Target, a CBS domain-containing protein from Eubacteriales: MEVWHLMSPGAVTVGPEESVARAARLMERHGVGALPVCDREGRVKGILTDRDVAVRCVALGESPEETAVGQIMSRHVLTIPPGADARQAAQFMAQGQVRRLPVVEDGVLQGVISLGDVARCQACHLETLRALEEICREGAPGEG

Starting antibody Fv: VH: EVQLVESGGGLVQPGGSLRLSCAASGYTDSLLSMNWVRQAPGKGLEWMGWISSEVNIIIYADSVKGRFTFSLDTSKSTAYLQMNSLRAEDTAVYYCARRGLIFSFAYWGQGTLVTVSS VL: DIQMTQSPSSLSASVGDRVTITCKASQNIGNYLAWYQQKPGKAPKALIYSANLLHSGVPYRFSGSGSGTDFTLTISSLQPEDFATYYCQQVGPYTGTFGQGTKVEIK

Computed backbone of the complex, before any changes:
């Protein structure tokens, strides 16, 4: 099953110029631990996680209202194309220790696929289990 | 900003060949894919197909399969459309287009006219 | 193959009118539907993606609705610059089929 069949199209994103406070409110409202950071044309510039907010803004005493997402986001973003196999998405989540991947074609965000999305595909259960094991492994990064 | 410029259109006789180019600029990454769309005079838009080097897939619409070939030169940020065995019904403005959000065609060239006539 | 059927093929309207254009897919396409505006001699301009979301810079008088097989583009109050031909399109990684178009003309 291909990624684009399982992904959430038109996913919630944030711009690099927007405040960290707004990004945190979006994470809370939508129940997500990570937001793709995109420009106005949908080009992926990075990813912001709840861990980034905690470690790179709050822990340093910076104001979330005064700090731009682009100042603290991760610029190296693990992504997957929409035509890829969903099992490959689980494998990328395991490798990157993340629960969500931006689905990107030619630099432009097409959606977001989560480990939960992949789990709906019964043929992907082994890869889903392996990804969960890697994400939960000792010392894993925060939720992606 | 993203820009697409088609070139290579002109007058050609039936049975002839022509190569169109689509030069892309304004991206920070290599050109990985392109759609081709044509529009006969006074008619609607016809999607001709798509090429992607990212997933190594080429899709041709049935109307052009076997006669037309898509290619990409990523070092020049240019897509090519090779047209062979041209027919009068291939007379159209030819556009290249790239996908934006949720596969919509957000970026279009201005088009190049191909006229197939004796 | 999926067929995309627009109606009407043309319509006449006055500035300020509410204009509605429909698009029907021959199979369920979810929300993978885009709308375009094209003026004579110009390339198409993207208006709507994912059936109901506006592209950046598109006026709020444009809206899209529907899912599955039946879709609608609405212009809430037609402006002089909105006289054009409108196309729906089935989108996806391996497709790009356009409807036949709907020409909106000045009454």
């Amino acid at each position: 099953m291909e990624v684009w069949h399982l992904m959430s199209p038109g996913a919630v994103t944030v711009g690099p110029e927007e405040s960290v406070a707004r990004a945190a409110r979006l994470m809370e409202r939508h129940g997500v631990g990570a937001l793709p950071v995109c420009d106005r044309e949908g080009r992926v510039k990075g990813i912001l996680t709840d861990r980034d907010v905690a470690v790179r803004c709050v822990a340093l005493g910076e104001s979330p209202e005064e700090t731009a997402v682009g100042q603290i986001m991760s610029r190296h973003v693990l992504t997957i194309p929409p035509g890829a196999d969903a099992r490959q998405a689980a494998q990328f989540m395991a490798q990157g220790q993340v629960r969500r991947l931006p689905v990107v074609e030619d630099g432009v965000l097409q959606g977001v696929i989560s480990l939960g999305d992949v789990a709906r595909c019964q043929a992907c259960h082994l890869e889903t289990l392996r990804a969960l094991e890697e994400i939960c492994r000792e010392g894993a990064p925060g939720e992606g | 900003e993203v820009q697409l410029v088609e070139s290579g259109g002109g007058l050609v006789q039936p049975g002839g060949s022509l190569r169109l180019s689509c030069a892309a600029s304004g991206y920070t990454d290599s050109l990985l894919s392109m759609n081709w769309v044509r529009q006969a005079p006074g008619k609607g838009l016809e999607w001709m197909g798509w090429i992607s080097s990212e997933v190594n897939i080429i899709i041709y619409a049935d109307s052009v399969k076997g006669r037309f070939t898509f290619s990409l030169d990523t070092s020049k940020s240019t897509a090519y459309l090779q047209m062979n065995s041209l027919r009068a019904e291939d007379t159209a403005v030819y556009y290249c287009a790239r996908r934006g959000l949720i596969f919509s065609f957000a970026y279009w060239g201005q088009g190049t006219l191909v006229t197939v006539s004796s | 193959d999926i067929q995309m059927t627009q109606s009407p093929s043309s319509l006449s309207a006055s500035v300020g009118d509410r204009v509605t254009i429909t698009c029907k897919a021959s199979q369920n396409i979810g929300n993978y539907l885009a709308w375009y505006q094209q003026k004579p001699g110009k390339a198409p301009k993207a208006l709507i993606y994912s059936a109901n979301l506006l592209h950046s810079g598109v006026p709020y008088r444009f809206s899209g609705s529907g899912s599955g097989t039946d879709f609608t583009l609405t212009i809430s109050s037609l402006q002089p610059e909105d006289f054009a031909t409108y196309y729906c399109q089935q989108v996806g990684p391996y497709t790009g089929t356009f409807g036949q178009g709907t020409k909106v003309e000045i009454k």

The site centred on target residues Val104 to Gln110, a stretch of strands and loop carrying the acidic Glu105 and Asp106. Around it lay Glu2, Trp4, Met7 and Pro9, a charged loop with Glu41 and Arg43, and a loop with Pro81 and Pro82.

Antibody residues are labelled HC (heavy chain) or LC (light chain), and unlabelled residues are the target's. Numbering is sequential along each chain. Nothing was measured at the bench: all structures and effects on binding were computed.

## Mutant 1: HC 98 and LC 93

HC p.Arg98Val removed a CDR-H3 salt bridge to Asp106, and LC p.Pro93Lys replaced a CDR-L3 proline that rested against Trp4. Predicted binding was greatly reduced relative to the starting design, which remained the running best. The antibody could not be placed reliably. Losing either the charge pair or the rigid proline may have been responsible.

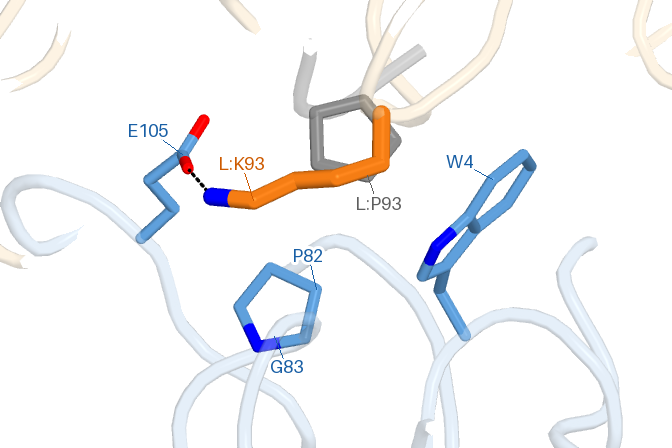
LC p.Pro93Lys near Trp4, Pro82, Gly83 and Glu105, with the old side chain gray, the new one orange and target residues blue. These views use one predicted model apiece and draw its polar contacts as dashes; the text counts only contacts that most of the models share.

## Mutant 2: HC 100

HC p.Gly100Ile added a branched side chain where the CDR-H3 backbone hydrogen-bonded to Gln110. It was predicted to impair binding severely and was dropped. No dependable binding geometry emerged. Glycine probably allowed a close approach or a backbone conformation that isoleucine could not.

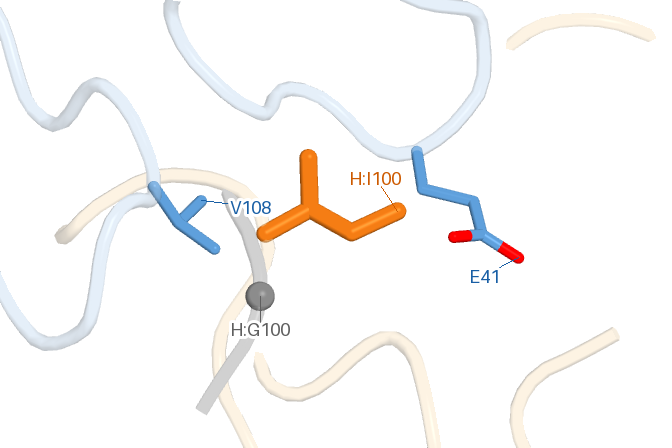
HC p.Gly100Ile beside Glu41 and Val108.

## Mutant 3: LC 32 and LC 94

LC p.Tyr32His altered a CDR-L1 ring that lay against Trp4 and hydrogen-bonded to its backbone. LC p.Tyr94Asp replaced a CDR-L3 ring that touched and hydrogen-bonded to Glu2. The modelled interaction became far weaker, and neither mutation was kept. The pose was uncertain, but aspartate may have repelled Glu2, and histidine may have been too short to replace tyrosine.

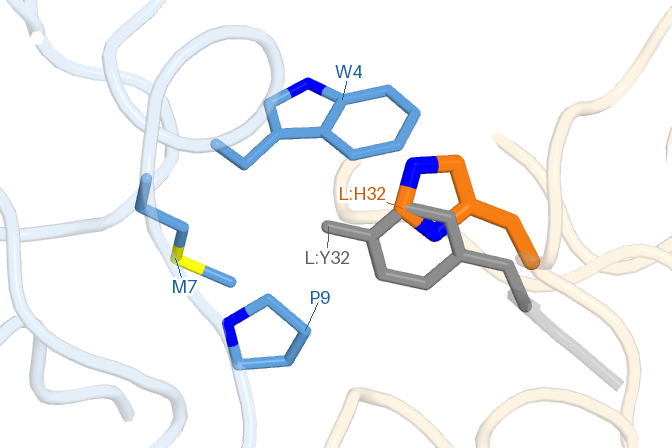
LC p.Tyr32His with Trp4, Met7 and Pro9.

## Mutant 4: HC 55 and LC 52

HC p.Val55Ala trimmed a CDR-H2 side chain touching Pro81, while LC p.Asn52Ser changed a CDR-L2 residue with no consistent target partner. Predicted binding was reduced, so the running best stood. Neither new residue held a contact. The lost nonpolar packing against Pro81 was the likelier cause, although the mutations were not separated.

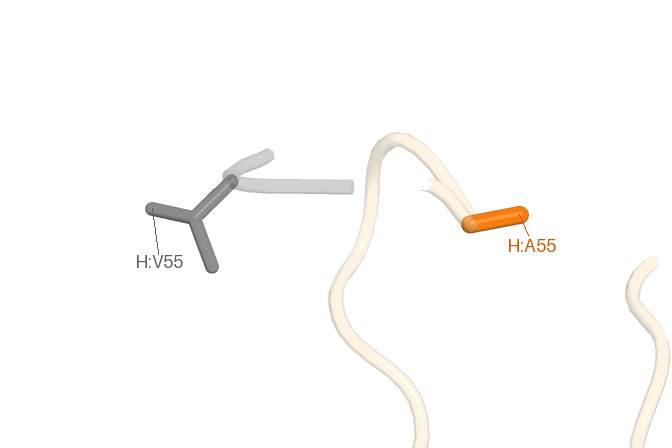
HC p.Val55Ala, with the old binder laid onto the new pose and no target residue near enough to draw.

## Mutant 5: HC 55

HC p.Val55Ser, on its own, put a small polar residue in place of the valine against Pro81. Predicted binding fell sharply, and the mutant was set aside. Its position on the target was unresolved. Serine lacks valine's methyl groups and presumably offered the proline ring too little nonpolar surface.

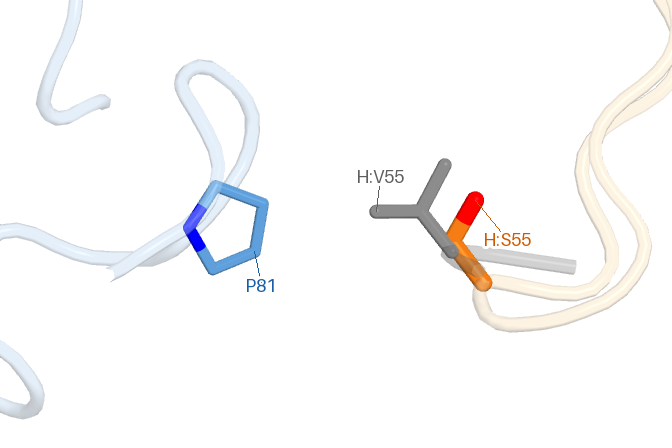
HC p.Val55Ser near Pro81, with the mutant laid onto the earlier design's pose.

## Mutant 6: HC 99 and HC 102

In CDR-H3, HC p.Arg99Leu removed a salt bridge to Glu105, and HC p.Ile102Ser shortened a side chain lying against Pro9, Gly10 and Gln110. Predicted binding was essentially unchanged, and the pair was not adopted.

HC Leu99 leaned on Glu105. HC Ser102 touched Pro9, hydrogen-bonded to its backbone and retained the position's main-chain bond to Gln110. Elsewhere, LC Tyr32 met Pro9, LC Ser50 bonded to the Gly10 backbone, and HC Glu54 approached the like-charged Glu105. Gains and losses may have cancelled.

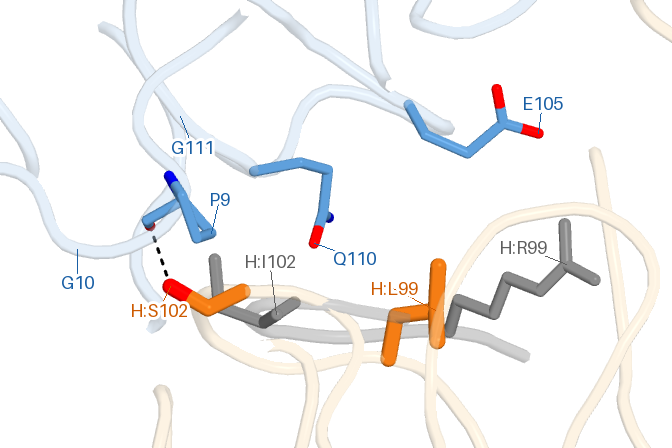
HC p.Ile102Ser and HC p.Arg99Leu with Pro9, Gly10, Glu105 and Gln110.

## Mutant 7: HC 32

HC p.Leu32Lys introduced a positive charge at a CDR-H1 residue that pressed against Asp106 and bonded to it through the main chain. The modelled interaction was about as strong as before, leaving the running best in place. The backbone bond survived and LC Tyr32 gained contact with Pro9, but lysine neither packed against Asp106 nor formed a salt bridge. This position seemed to act mainly through its backbone.

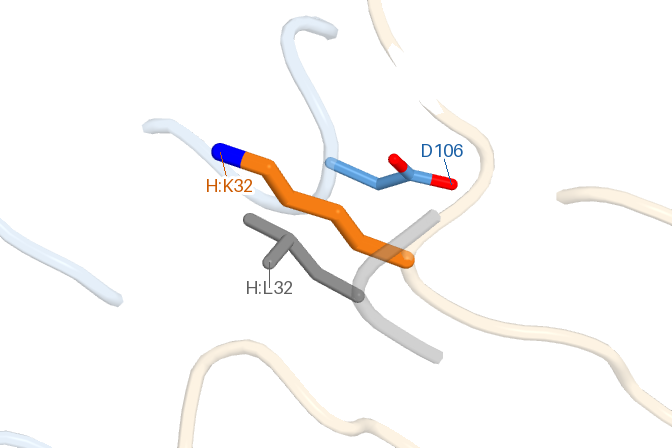
HC p.Leu32Lys beside Asp106.

## Mutant 8: HC 101

HC p.Leu101Pro changed a CDR-H3 residue that only grazed Gly42, Val108, Leu109 and Gln110. The mutation was predicted to improve binding, and this mutant became the running best. Proline still brushed Val108, Leu109 and Gln110, so contacts did not explain the gain. Its ring may have stiffened the loop in a shape suited to the neighbouring backbone bonds with Gln110.

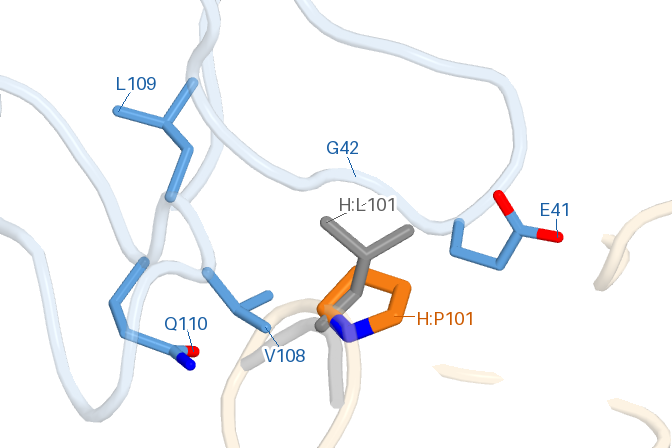
HC p.Leu101Pro with Glu41, Gly42, Val108, Leu109 and Gln110.

## Mutant 9: HC 55

HC p.Val55Thr exchanged a methyl for a hydroxyl in the side chain touching Pro81. Predicted binding stayed about level with the running best, and valine was retained. Threonine preserved the Pro81 contact. Alongside the alanine and serine mutants, this suggested that a beta-branched shape mattered more than being wholly nonpolar.

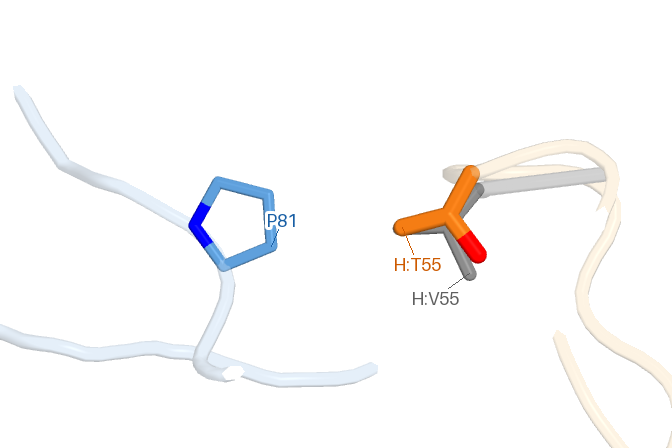
HC p.Val55Thr beside Pro81.

## Mutant 10: HC 57 and HC 102

HC p.Ile57Lys changed a CDR-H2 residue without a lasting target contact, and HC p.Ile102Gln replaced the isoleucine against Pro9, Gly10 and Gln110. The modelled interaction got stronger, and both mutations joined HC Pro101 in the running best.

HC Gln102 hydrogen-bonded to the backbones of Pro9 and Gln110 while keeping the Pro9 packing and its own main-chain bond to Gln110. HC Lys57 just reached Glu2. Either the amide's pairing with target backbone or the lysine's attraction to a carboxylate could have helped.

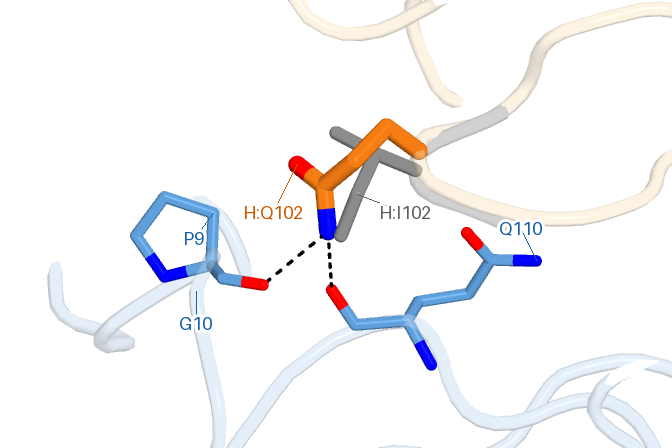
HC p.Ile102Gln with Pro9, Gly10 and Gln110.

## Mutant 11: HC 29 and HC 31

In CDR-H1, HC p.Asp29Leu removed a salt bridge to Arg43, and HC p.Leu31Tyr enlarged a residue that skimmed Asp106. Together they were predicted to impair binding and were discarded.

HC Leu29 and HC Arg98 settled against Asp106, which HC Tyr31 only skimmed, and HC Ser33 bonded to Glu105. However, HC Leu32 lost its hold on Asp106, and HC Glu54 drew near that like charge. The new contacts apparently could not offset these changes and the missing salt bridge.

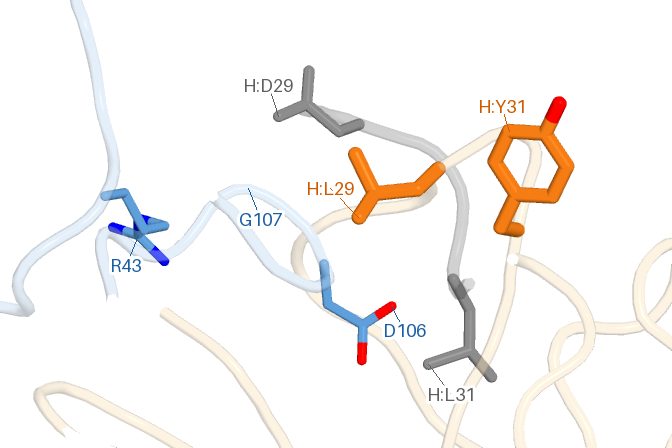
HC p.Asp29Leu and HC p.Leu31Tyr with Arg43, Asp106 and Gly107.

## Mutant 12: LC 94

LC p.Tyr94Thr removed the phenol ring that lay against Glu2 and hydrogen-bonded to it. Predicted binding was reduced, so tyrosine stayed. Threonine made no stable contact, and several HC contacts around Gly83, Glu105 and Asp106 shifted. Despite its hydroxyl, threonine was probably too short to reach Glu2, a limitation the earlier aspartate would have shared.

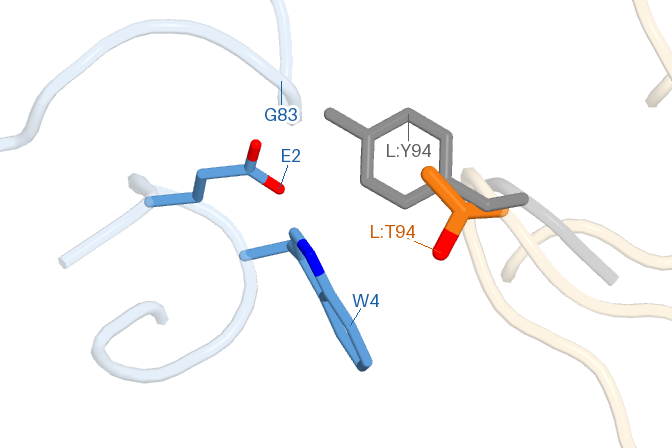
LC p.Tyr94Thr with Glu2, Trp4 and Gly83.

## Mutant 13: HC 34 and HC 107

HC p.Met34Ala shrank a CDR-H1 residue with no regular target contact. HC p.Tyr107Leu replaced a CDR-H3 tyrosine that touched Glu41 and hydrogen-bonded to its backbone. Predicted binding was improved, and both were carried into the running best.

Neither new residue engaged the target steadily. HC Ser33 switched its hydrogen bond from Asp106 to Glu105, HC Trp50 gained packing and a hydrogen bond with Glu105, and LC Tyr32 no longer rested on Trp4. The benefit was probably indirect, through loops resettling around Glu105, and could not be assigned to either mutation.

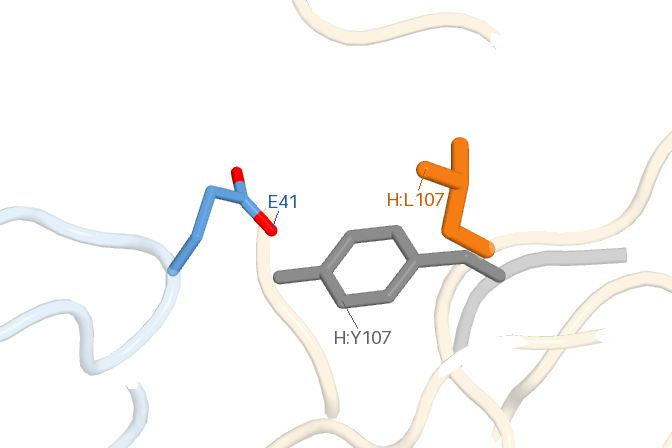
HC p.Tyr107Leu beside Glu41.

## Mutant 14: HC 100 and HC 103

HC p.Gly100Pro and HC p.Phe103Gly changed CDR-H3 residues whose backbones bonded to Gln110; the phenylalanine also nestled among Met7, Pro82 and Gln110. The modelled interaction got much weaker, and the pair was rejected. No trustworthy pose remained. Proline lacks a backbone NH and restricts the chain, while glycine would leave the aromatic ring's space empty, so either could have disrupted the loop's fit.

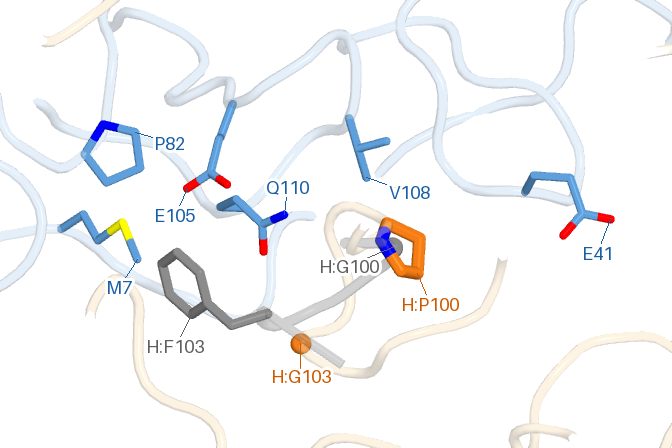
HC p.Phe103Gly and HC p.Gly100Pro near Met7, Pro82, Val108 and Gln110, with the mutant laid onto the earlier design's pose.

## The overall best and what the target favored

Mutant 13 was the overall best, with predicted binding far stronger than at the start and a confidently modelled interface. It carried HC p.Met34Ala, HC p.Ile57Lys, HC p.Leu101Pro, HC p.Ile102Gln and HC p.Tyr107Leu.

Final design: VH: EVQLVESGGGLVQPGGSLRLSCAASGYTDSLLSANWVRQAPGKGLEWMGWISSEVNKIIYADSVKGRFTFSLDTSKSTAYLQMNSLRAEDTAVYYCARRGPQFSFALWGQGTLVTVSS VL: DIQMTQSPSSLSASVGDRVTITCKASQNIGNYLAWYQQKPGKAPKALIYSANLLHSGVPYRFSGSGSGTDFTLTISSLQPEDFATYYCQQVGPYTGTFGQGTKVEIK

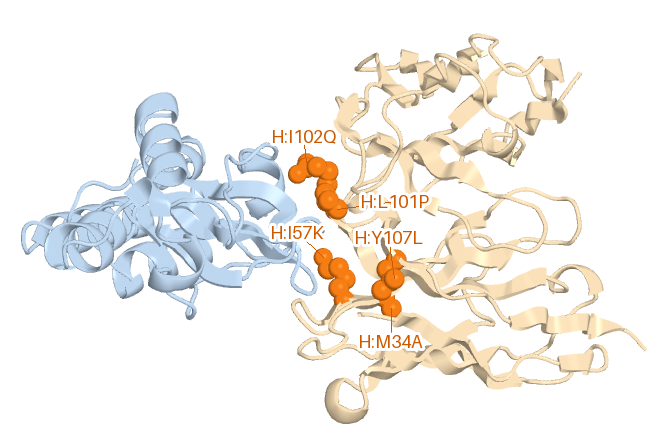
The whole final complex, with the target pale blue, the binder pale orange and side chains differing from the start as orange spheres.

The predictions favored a CDR-H3 that presented its backbone to Gln110, with glycine at HC 100 and proline at HC 101. In the best model, glutamine at HC 102 bonded to target backbone, and an aromatic ring at HC 103 covered Met7 and Pro82, although neither position was varied alone.

Around that core, they favored complementary charges and hydrogen bonds. HC Arg98 and the HC Leu32 backbone met Asp106, while HC Ser33, HC Trp50 and HC Arg99 met Glu105, though the last appeared replaceable in one double mutant. HC Asp29 paired with Arg43, and HC Lys57 formed a salt bridge with Glu2 in the final model. At the edges, the preference was for valine or threonine at HC 55 against Pro81 and a long hydrogen-bonding tyrosine at LC 94 for Glu2, with LC Pro93 retained against Trp4.

The predictions argued against bulk at HC 100, small unbranched residues at HC 55 and short side chains at LC 94. Less certainly, because the evidence came from double mutants, they also argued against giving up the salt bridges to Asp106 and Arg43.